Q: The target is a polymerase nucleotidyl transferase domain-containing protein: MFQDFVEELKQLNLPMGEYAIFGSGPLAVRGVRESQDIDLVVKDGLWQELSQKYAPEGRRIYVGNVEIYADWSPWTDTGFLVDSAEIIEGMPYVRLEYVQEWKAYLSRDKDKADLKLIEKYLSEGGR

The starting design is a 65-residue minibinder: SEEEERREEIRRARAHVALLAPEHDRQIGALQREYAANAGNRERQAEIIDQMRKIDQEVYAGPDF

How does it sit?

A: It uses two helices and a tail. The first helix meets target Arg59, Arg60, Gly64 and Thr76, the second lies against target Tyr105 and Leu106, and the tail reaches target Arg33, Gln36 and Lys110. All structures and binding outcomes here are computational estimates, not measurements.

Q: The first trial changes binder glutamate 9 to arginine and isoleucine 10 to leucine. Neither original residue has a steady target contact. What happens?

A: The design is predicted to bind better and becomes the running best. Arg9 brushes target Gln36, and Leu10 grazes target Asp37, Asn65 and Glu67. Such light contacts explain little, though binder Asp64 no longer sits near target Asp37, which may ease repulsion.

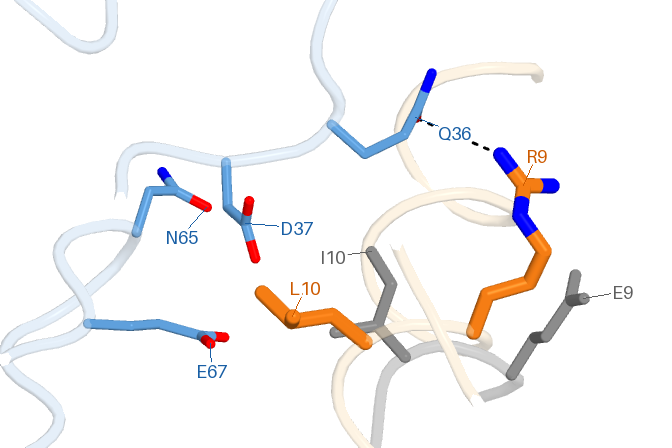
Glutamate 9 to arginine and isoleucine 10 to leucine, with old side chains gray, new ones orange, and target Gln36, Asp37, Asn65 and Glu67 blue. In every panel, a dashed line is a polar contact in that particular model; the text goes by what most predictions agree on, which may be fewer bonds.

Q: What about arginine 53 to tyrosine with aspartate 64 to alanine? Arg53 packs against and hydrogen-bonds to target Tyr105, while Asp64 forms a salt bridge with target Lys110.

A: The pair scores far below the running best. No reliable pose emerges, but losing those polar links is a plausible cause.

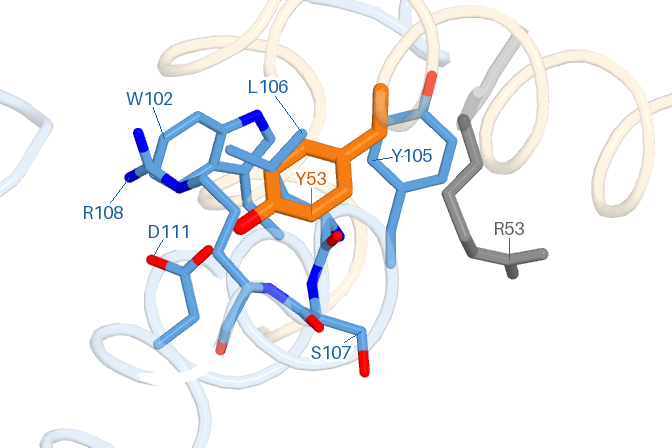
Arginine 53 to tyrosine, overlaid on the earlier pose near target Tyr105 and Leu106.

Q: And arginine 6 to phenylalanine with glutamine 32 to glycine? Arg6 rests on target Phe5 and hydrogen-bonds to Gln36 and Asn65; Gln32 contacts target Asp71 and Thr76.

A: This is predicted to be very damaging, and the binder's placement is uncertain. Phenylalanine cannot supply arginine's hydrogen bonds, and glycine may loosen the helix.

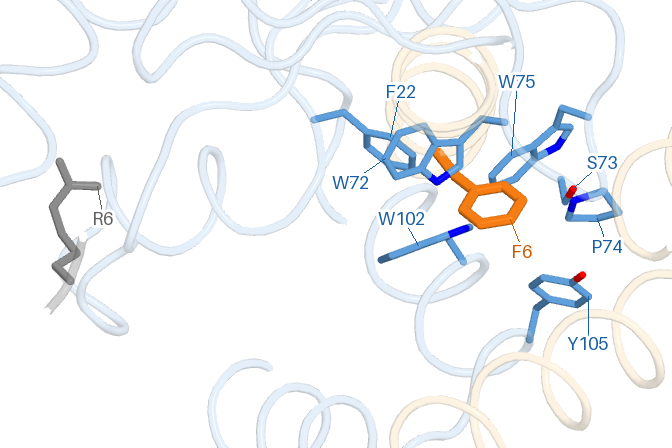
Arginine 6 to phenylalanine, overlaid on the earlier pose, with target Phe22, Trp72 and Trp75.

Q: Binder Asp56 hydrogen-bonds to target Ser73 and Tyr105, and binder Gln57 to the backbone of target Leu106. How do aspartate 56 to phenylalanine and glutamine 57 to asparagine fare?

A: They underperform severely in silico, leaving no dependable pose. The ring probably suits this polar spot poorly, and the shorter asparagine may not reach the backbone.

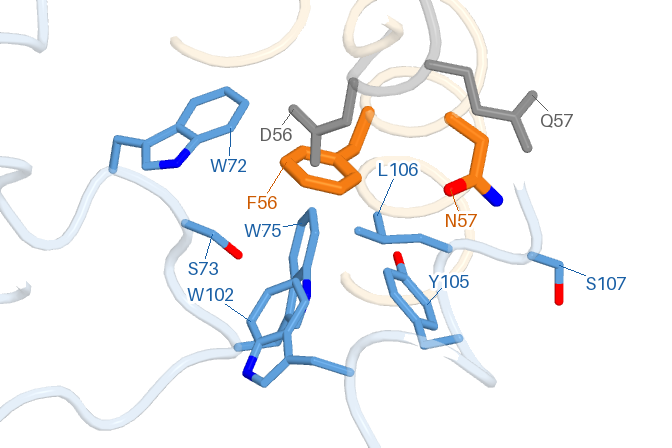
Aspartate 56 to phenylalanine and glutamine 57 to asparagine, with target Ser73, Tyr105 and Leu106.

Q: Suppose aspartate 56 to threonine comes with aspartate 25 to tyrosine? Besides Asp56's bonds, that involves Asp25's contacts with target Arg59 and its salt bridge to target Arg60.

A: Predicted binding is much worse, and the pose is unresolved. Removing two carboxylates likely costs both charge pairing and hydrogen bonds.

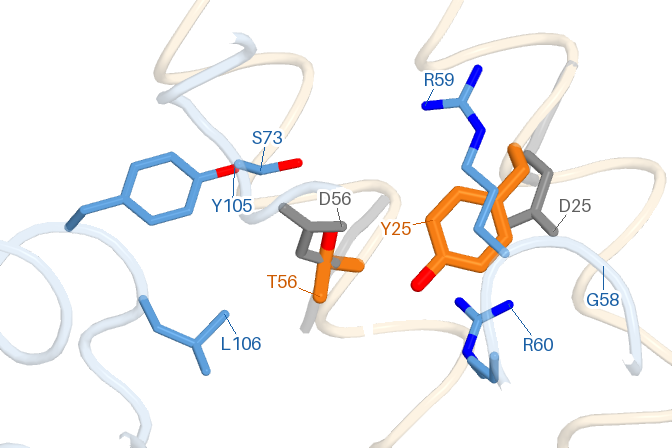
Aspartate 25 to tyrosine and aspartate 56 to threonine, overlaid on the earlier pose near target Arg59, Arg60, Ser73 and Tyr105.

Q: What of arginine 14 to asparagine with isoleucine 28 to phenylalanine? Arg14 pairs with target Glu67 and contacts Tyr62 and Gly64; Ile28 only skims target Arg59 and Ser73.

A: The variant scores far below the running best and cannot be placed with confidence. Short, neutral asparagine presumably cannot replace the salt bridge, though the added ring could also interfere.

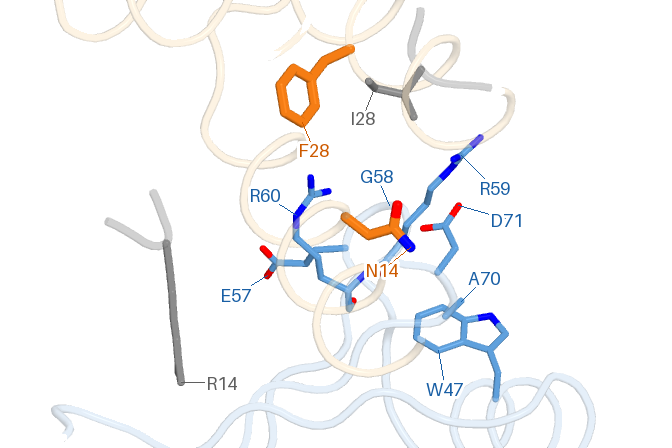
Arginine 14 to asparagine and isoleucine 28 to phenylalanine, overlaid on the earlier pose, with target Glu57, Arg59 and Asp71.

Q: Next come arginine 6 to tryptophan and leucine 10 to glutamine. Arg6 bonds to target Gln36 and Asn65, and Leu10 makes only glancing contacts. What follows?

A: The design is predicted to bind far worse, with no trustworthy pose. As with phenylalanine, aromatic bulk may be a poor substitute for Arg6's polar tip.

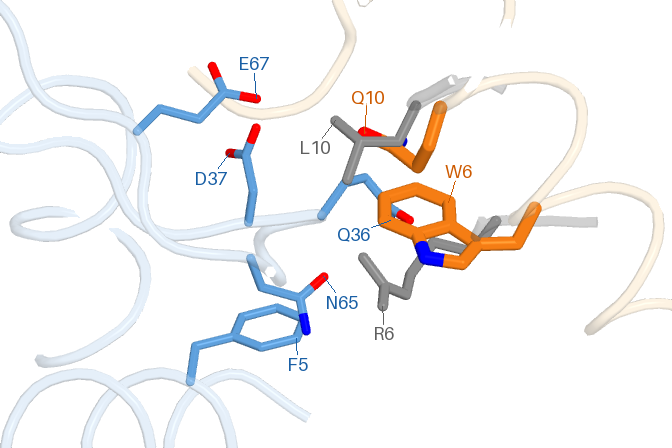
Arginine 6 to tryptophan and leucine 10 to glutamine, overlaid on the earlier pose near target Phe5, Gln36 and Asn65.

Q: Binder Val17 leans on target Arg60, and binder Ile28 grazes target Arg59. What do valine 17 to lysine and isoleucine 28 to tyrosine do?

A: They underperform in silico. Tyr28 packs against target Arg59, while Lys17 pairs with target Glu67 but sits near the positive Arg60. The pose shifts and binder Arg14 loses its bonds to target Glu67 and Gly64, so the new salt bridge may displace a more useful one.

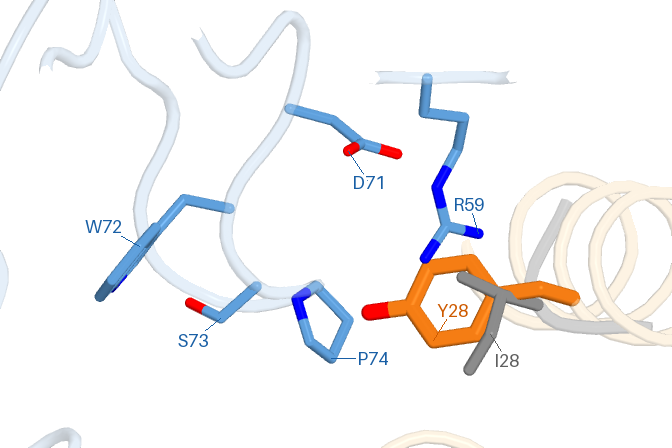
Isoleucine 28 to tyrosine, with target Arg59, Asp71 and Ser73.

Q: How about isoleucine 49 to leucine and proline 63 to glutamine? Ile49 lies against target Pro74 and Tyr105; Pro63 has no lasting contact.

A: This pair greatly outperforms the running best in silico, and both mutations carry forward. Leu49 keeps the same partners, while Gln63's backbone bonds to target Arg108. Binder His24 and Gln57 gain hydrogen bonds to target Arg60 and Ser107, respectively. Removing proline may let the tail settle, since binder Phe65 now lies among target Tyr69, Trp72 and Trp102.

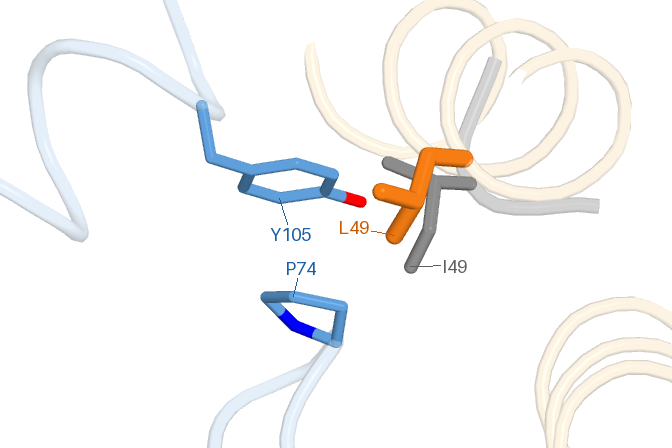
Isoleucine 49 to leucine beside target Pro74 and Tyr105.

Q: With Phe65 among those rings and Asp64 now paired with target Arg33, what comes of aspartate 64 to leucine and phenylalanine 65 to methionine?

A: They are predicted to be highly damaging. Leu64 touches target Gln36 but makes no salt bridge. Met65 still reaches the aromatic cluster, though a flexible chain may fill it less well than a ring.

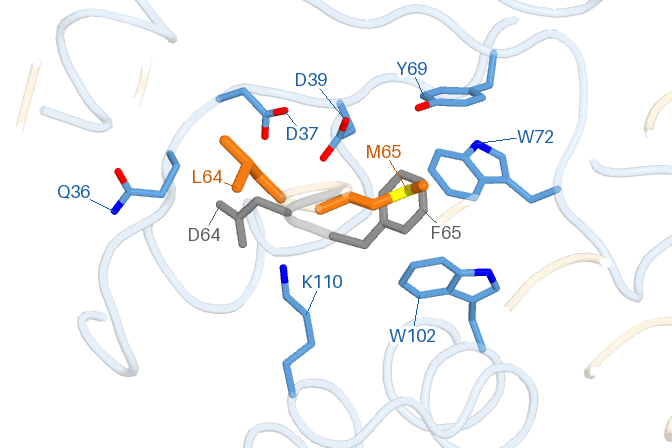
Aspartate 64 to leucine and phenylalanine 65 to methionine, with target Gln36, Tyr69, Trp72 and Trp102.

Q: And arginine 6 to glutamine with phenylalanine 65 to tyrosine, changing the residues that meet target Asn65 and the aromatic cluster?

A: That scores far below the running best. Gln6 retains only packing against target Gln36. Tyr65 stays in the cluster and adds hydrogen bonds to target Arg33, Arg60 and Glu67, which apparently cannot offset Arg6's lost bonds or the cost of accommodating a hydroxyl.

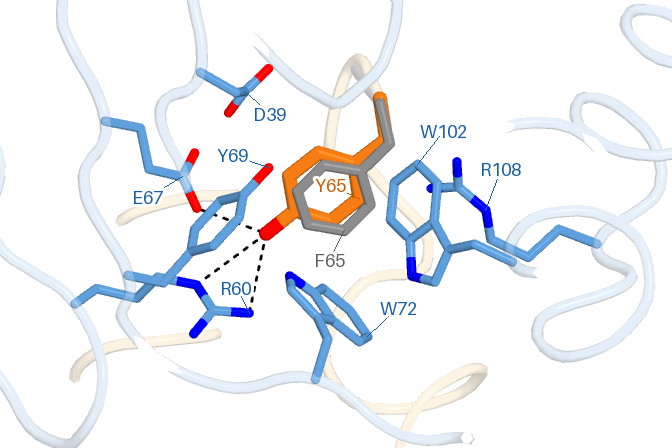
Phenylalanine 65 to tyrosine, with target Arg60, Glu67, Tyr69 and Trp72.

Q: Binder Arg53 bonds to the backbone of target Tyr105, and binder Tyr60 to target Arg60. What about arginine 53 to lysine and tyrosine 60 to phenylalanine?

A: Although conservative, they are predicted to bind much worse. Lys53 still lies against target Tyr105, and Phe60 against target Arg60 and Trp72, but both side-chain hydrogen bonds vanish. Packing alone seems insufficient at one or both sites.

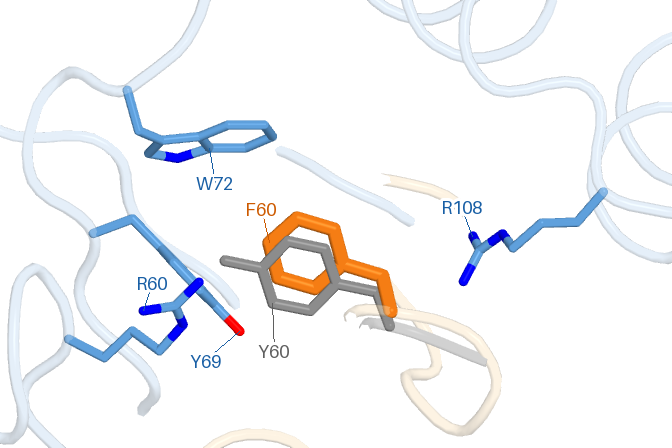
Tyrosine 60 to phenylalanine, with target Arg60, Tyr69, Trp72 and Arg108.

Q: What happens with alanine 21 to lysine and aspartate 56 to glutamine? Ala21 just reaches target Arg60, and Asp56 links target Ser73 and Tyr105.

A: The variant underperforms heavily in silico. Gln56 keeps the Tyr105 bond but loses Ser73. Lys21 brushes target Gly58 and Arg59, while binder His24 and Asp25 lose their links to target Arg60. Added positive charge may be unwelcome beside these arginines.

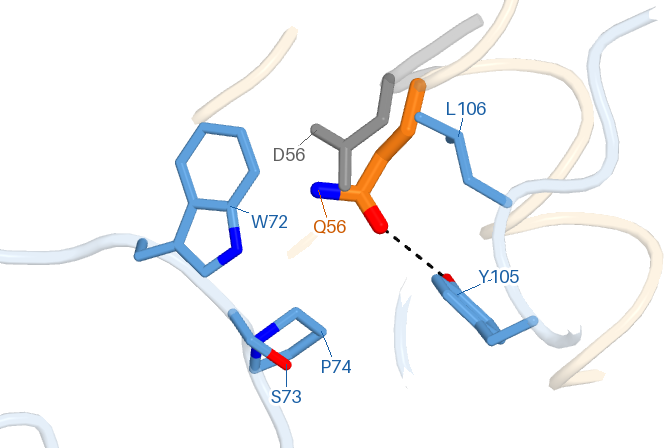
Aspartate 56 to glutamine, with target Ser73, Pro74 and Tyr105.

Q: Another trial pairs alanine 61 to serine with phenylalanine 65 to tyrosine. Ala61's backbone bonds to target Lys110, and Phe65 occupies the cluster. How does it compare?

A: It scores below the running best. Ser61 preserves the backbone bond, and Tyr65 keeps its packing while adding bonds to target Tyr69 and Arg33. The contacts do not explain the decline.

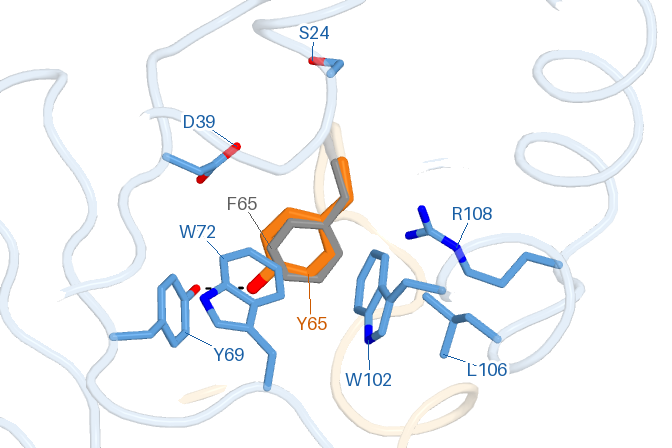
Phenylalanine 65 to tyrosine, with target Asp39, Tyr69, Trp72 and Trp102.

Q: And arginine 14 to alanine with glutamine 57 to glutamate? Arg14 pairs with target Glu67, and Gln57 bonds to the backbone of target Leu106 and Ser107.

A: The predicted damage is large, and no pose is convincing. Alanine cannot form the salt bridge, and glutamate lacks glutamine's hydrogen-bond donor; either could be responsible.

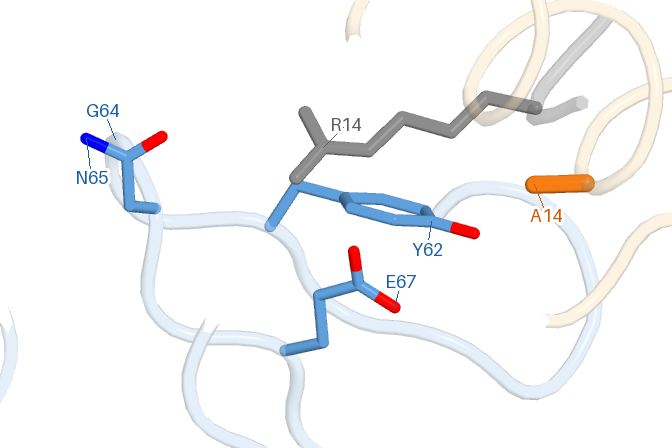
Arginine 14 to alanine, with target Tyr62, Gly64, Asn65 and Glu67.

Q: What of alanine 61 to valine and aspartate 64 to glutamate, where the originals engage target Lys110 and Arg33, respectively?

A: They are predicted to be tolerated, scoring about level, so the running best stays. Val61 has no steady contact, and Glu64 meets target Arg33 through a backbone bond in place of the salt bridge. New contacts from binder Phe65 to target Gly23, Leu106 and Arg108 may compensate.

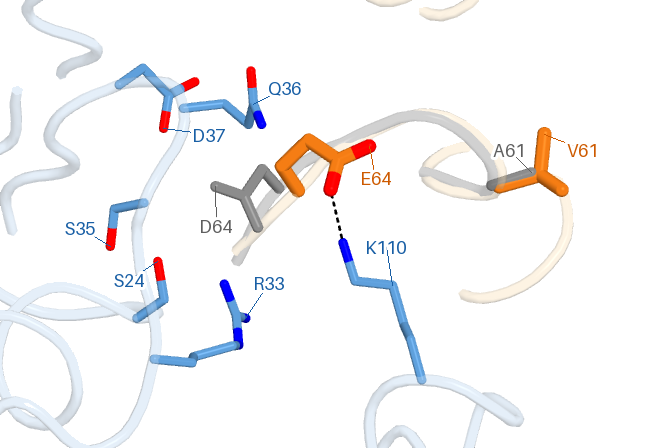
Alanine 61 to valine and aspartate 64 to glutamate, with target Arg33, Gln36 and Lys110.

Q: Binder Leu10 now rests on target Asp37, and Gln63's backbone bonds to target Arg108. What do leucine 10 to isoleucine and glutamine 63 to proline do?

A: These reversions are predicted to bind far worse. Ile10 only skims target Gln36 and Asn65, Pro63 loses steady contact, and binder Phe65 leaves target Asp39. This fits the idea that proline constrains the tail, although position 10 may contribute.

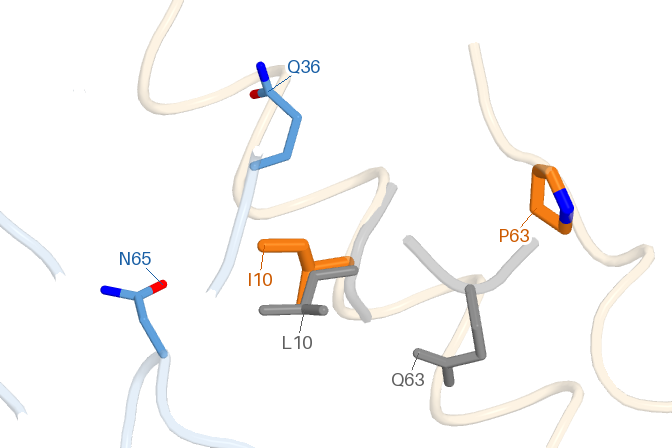
Leucine 10 to isoleucine and glutamine 63 to proline, with the old binder overlaid on the new pose and target Gln36 and Asn65 drawn.

Q: How does aspartate 64 to glutamine fare with phenylalanine 65 to tyrosine? The originals hold target Arg33 and the aromatic cluster.

A: The combination scores far below the running best. Gln64 keeps only packing against target Gln36, and Tyr65 touches target Gly23, Trp72 and Trp102 but loses Tyr69 and Asp39. The missing charge and added hydroxyl may together unseat the tail.

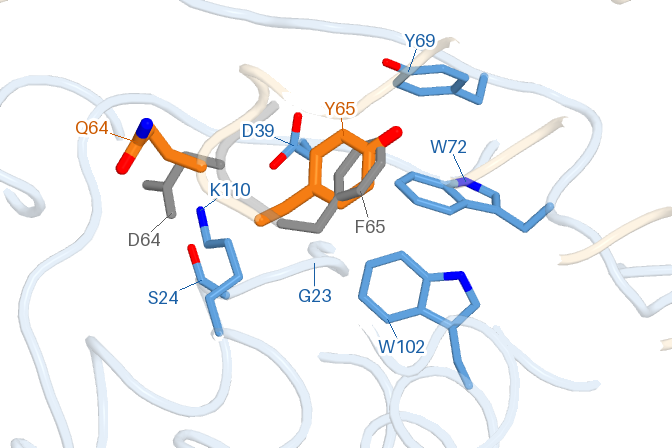
Aspartate 64 to glutamine and phenylalanine 65 to tyrosine, with target Gly23, Tyr69, Trp72 and Trp102.

Q: Which design is best overall?

A: The one carrying glutamate 9 to arginine, isoleucine 10 to leucine, isoleucine 49 to leucine and proline 63 to glutamine. It is predicted to bind far better than the start, with a confidently modelled interface. Its sequence is: SEEEERRERLRRARAHVALLAPEHDRQIGALQREYAANAGNRERQAEILDQMRKIDQEVYAGQDF

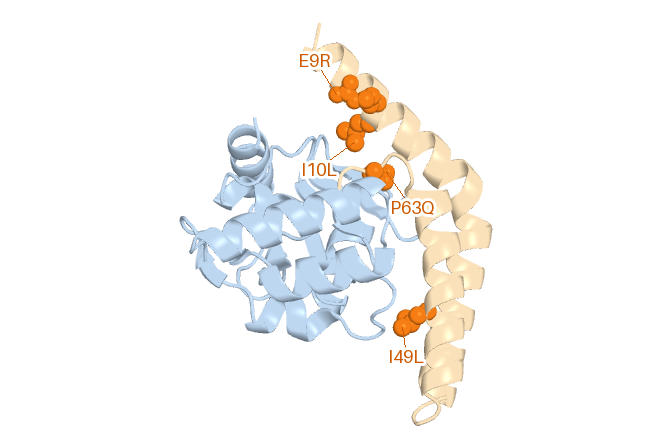
The whole final complex, with the target pale blue, the binder pale orange, and side chains that differ from the start as orange spheres.

Q: What does this target want from a binder?

A: Because the mutations come in pairs, individual preferences are inferences. On the first helix, the predictions favor arginine at 6 for hydrogen bonds, arginine at 14 facing target Glu67, and aspartate at 25 facing target Arg60. On the second, they favor hydrophobic packing from Leu49 and Met52 around target Tyr105, alongside the hydrogen-bonding side chains of binder Arg53, Asp56, Gln57 and Tyr60. In the tail, they favor glutamine over proline at 63, an acidic residue at 64, and phenylalanine at 65 in the target's aromatic cluster. They disfavor lysines near target Arg59 and Arg60, aromatic replacements for the polar anchors, and tyrosine or methionine at 65, even when these add hydrogen bonds.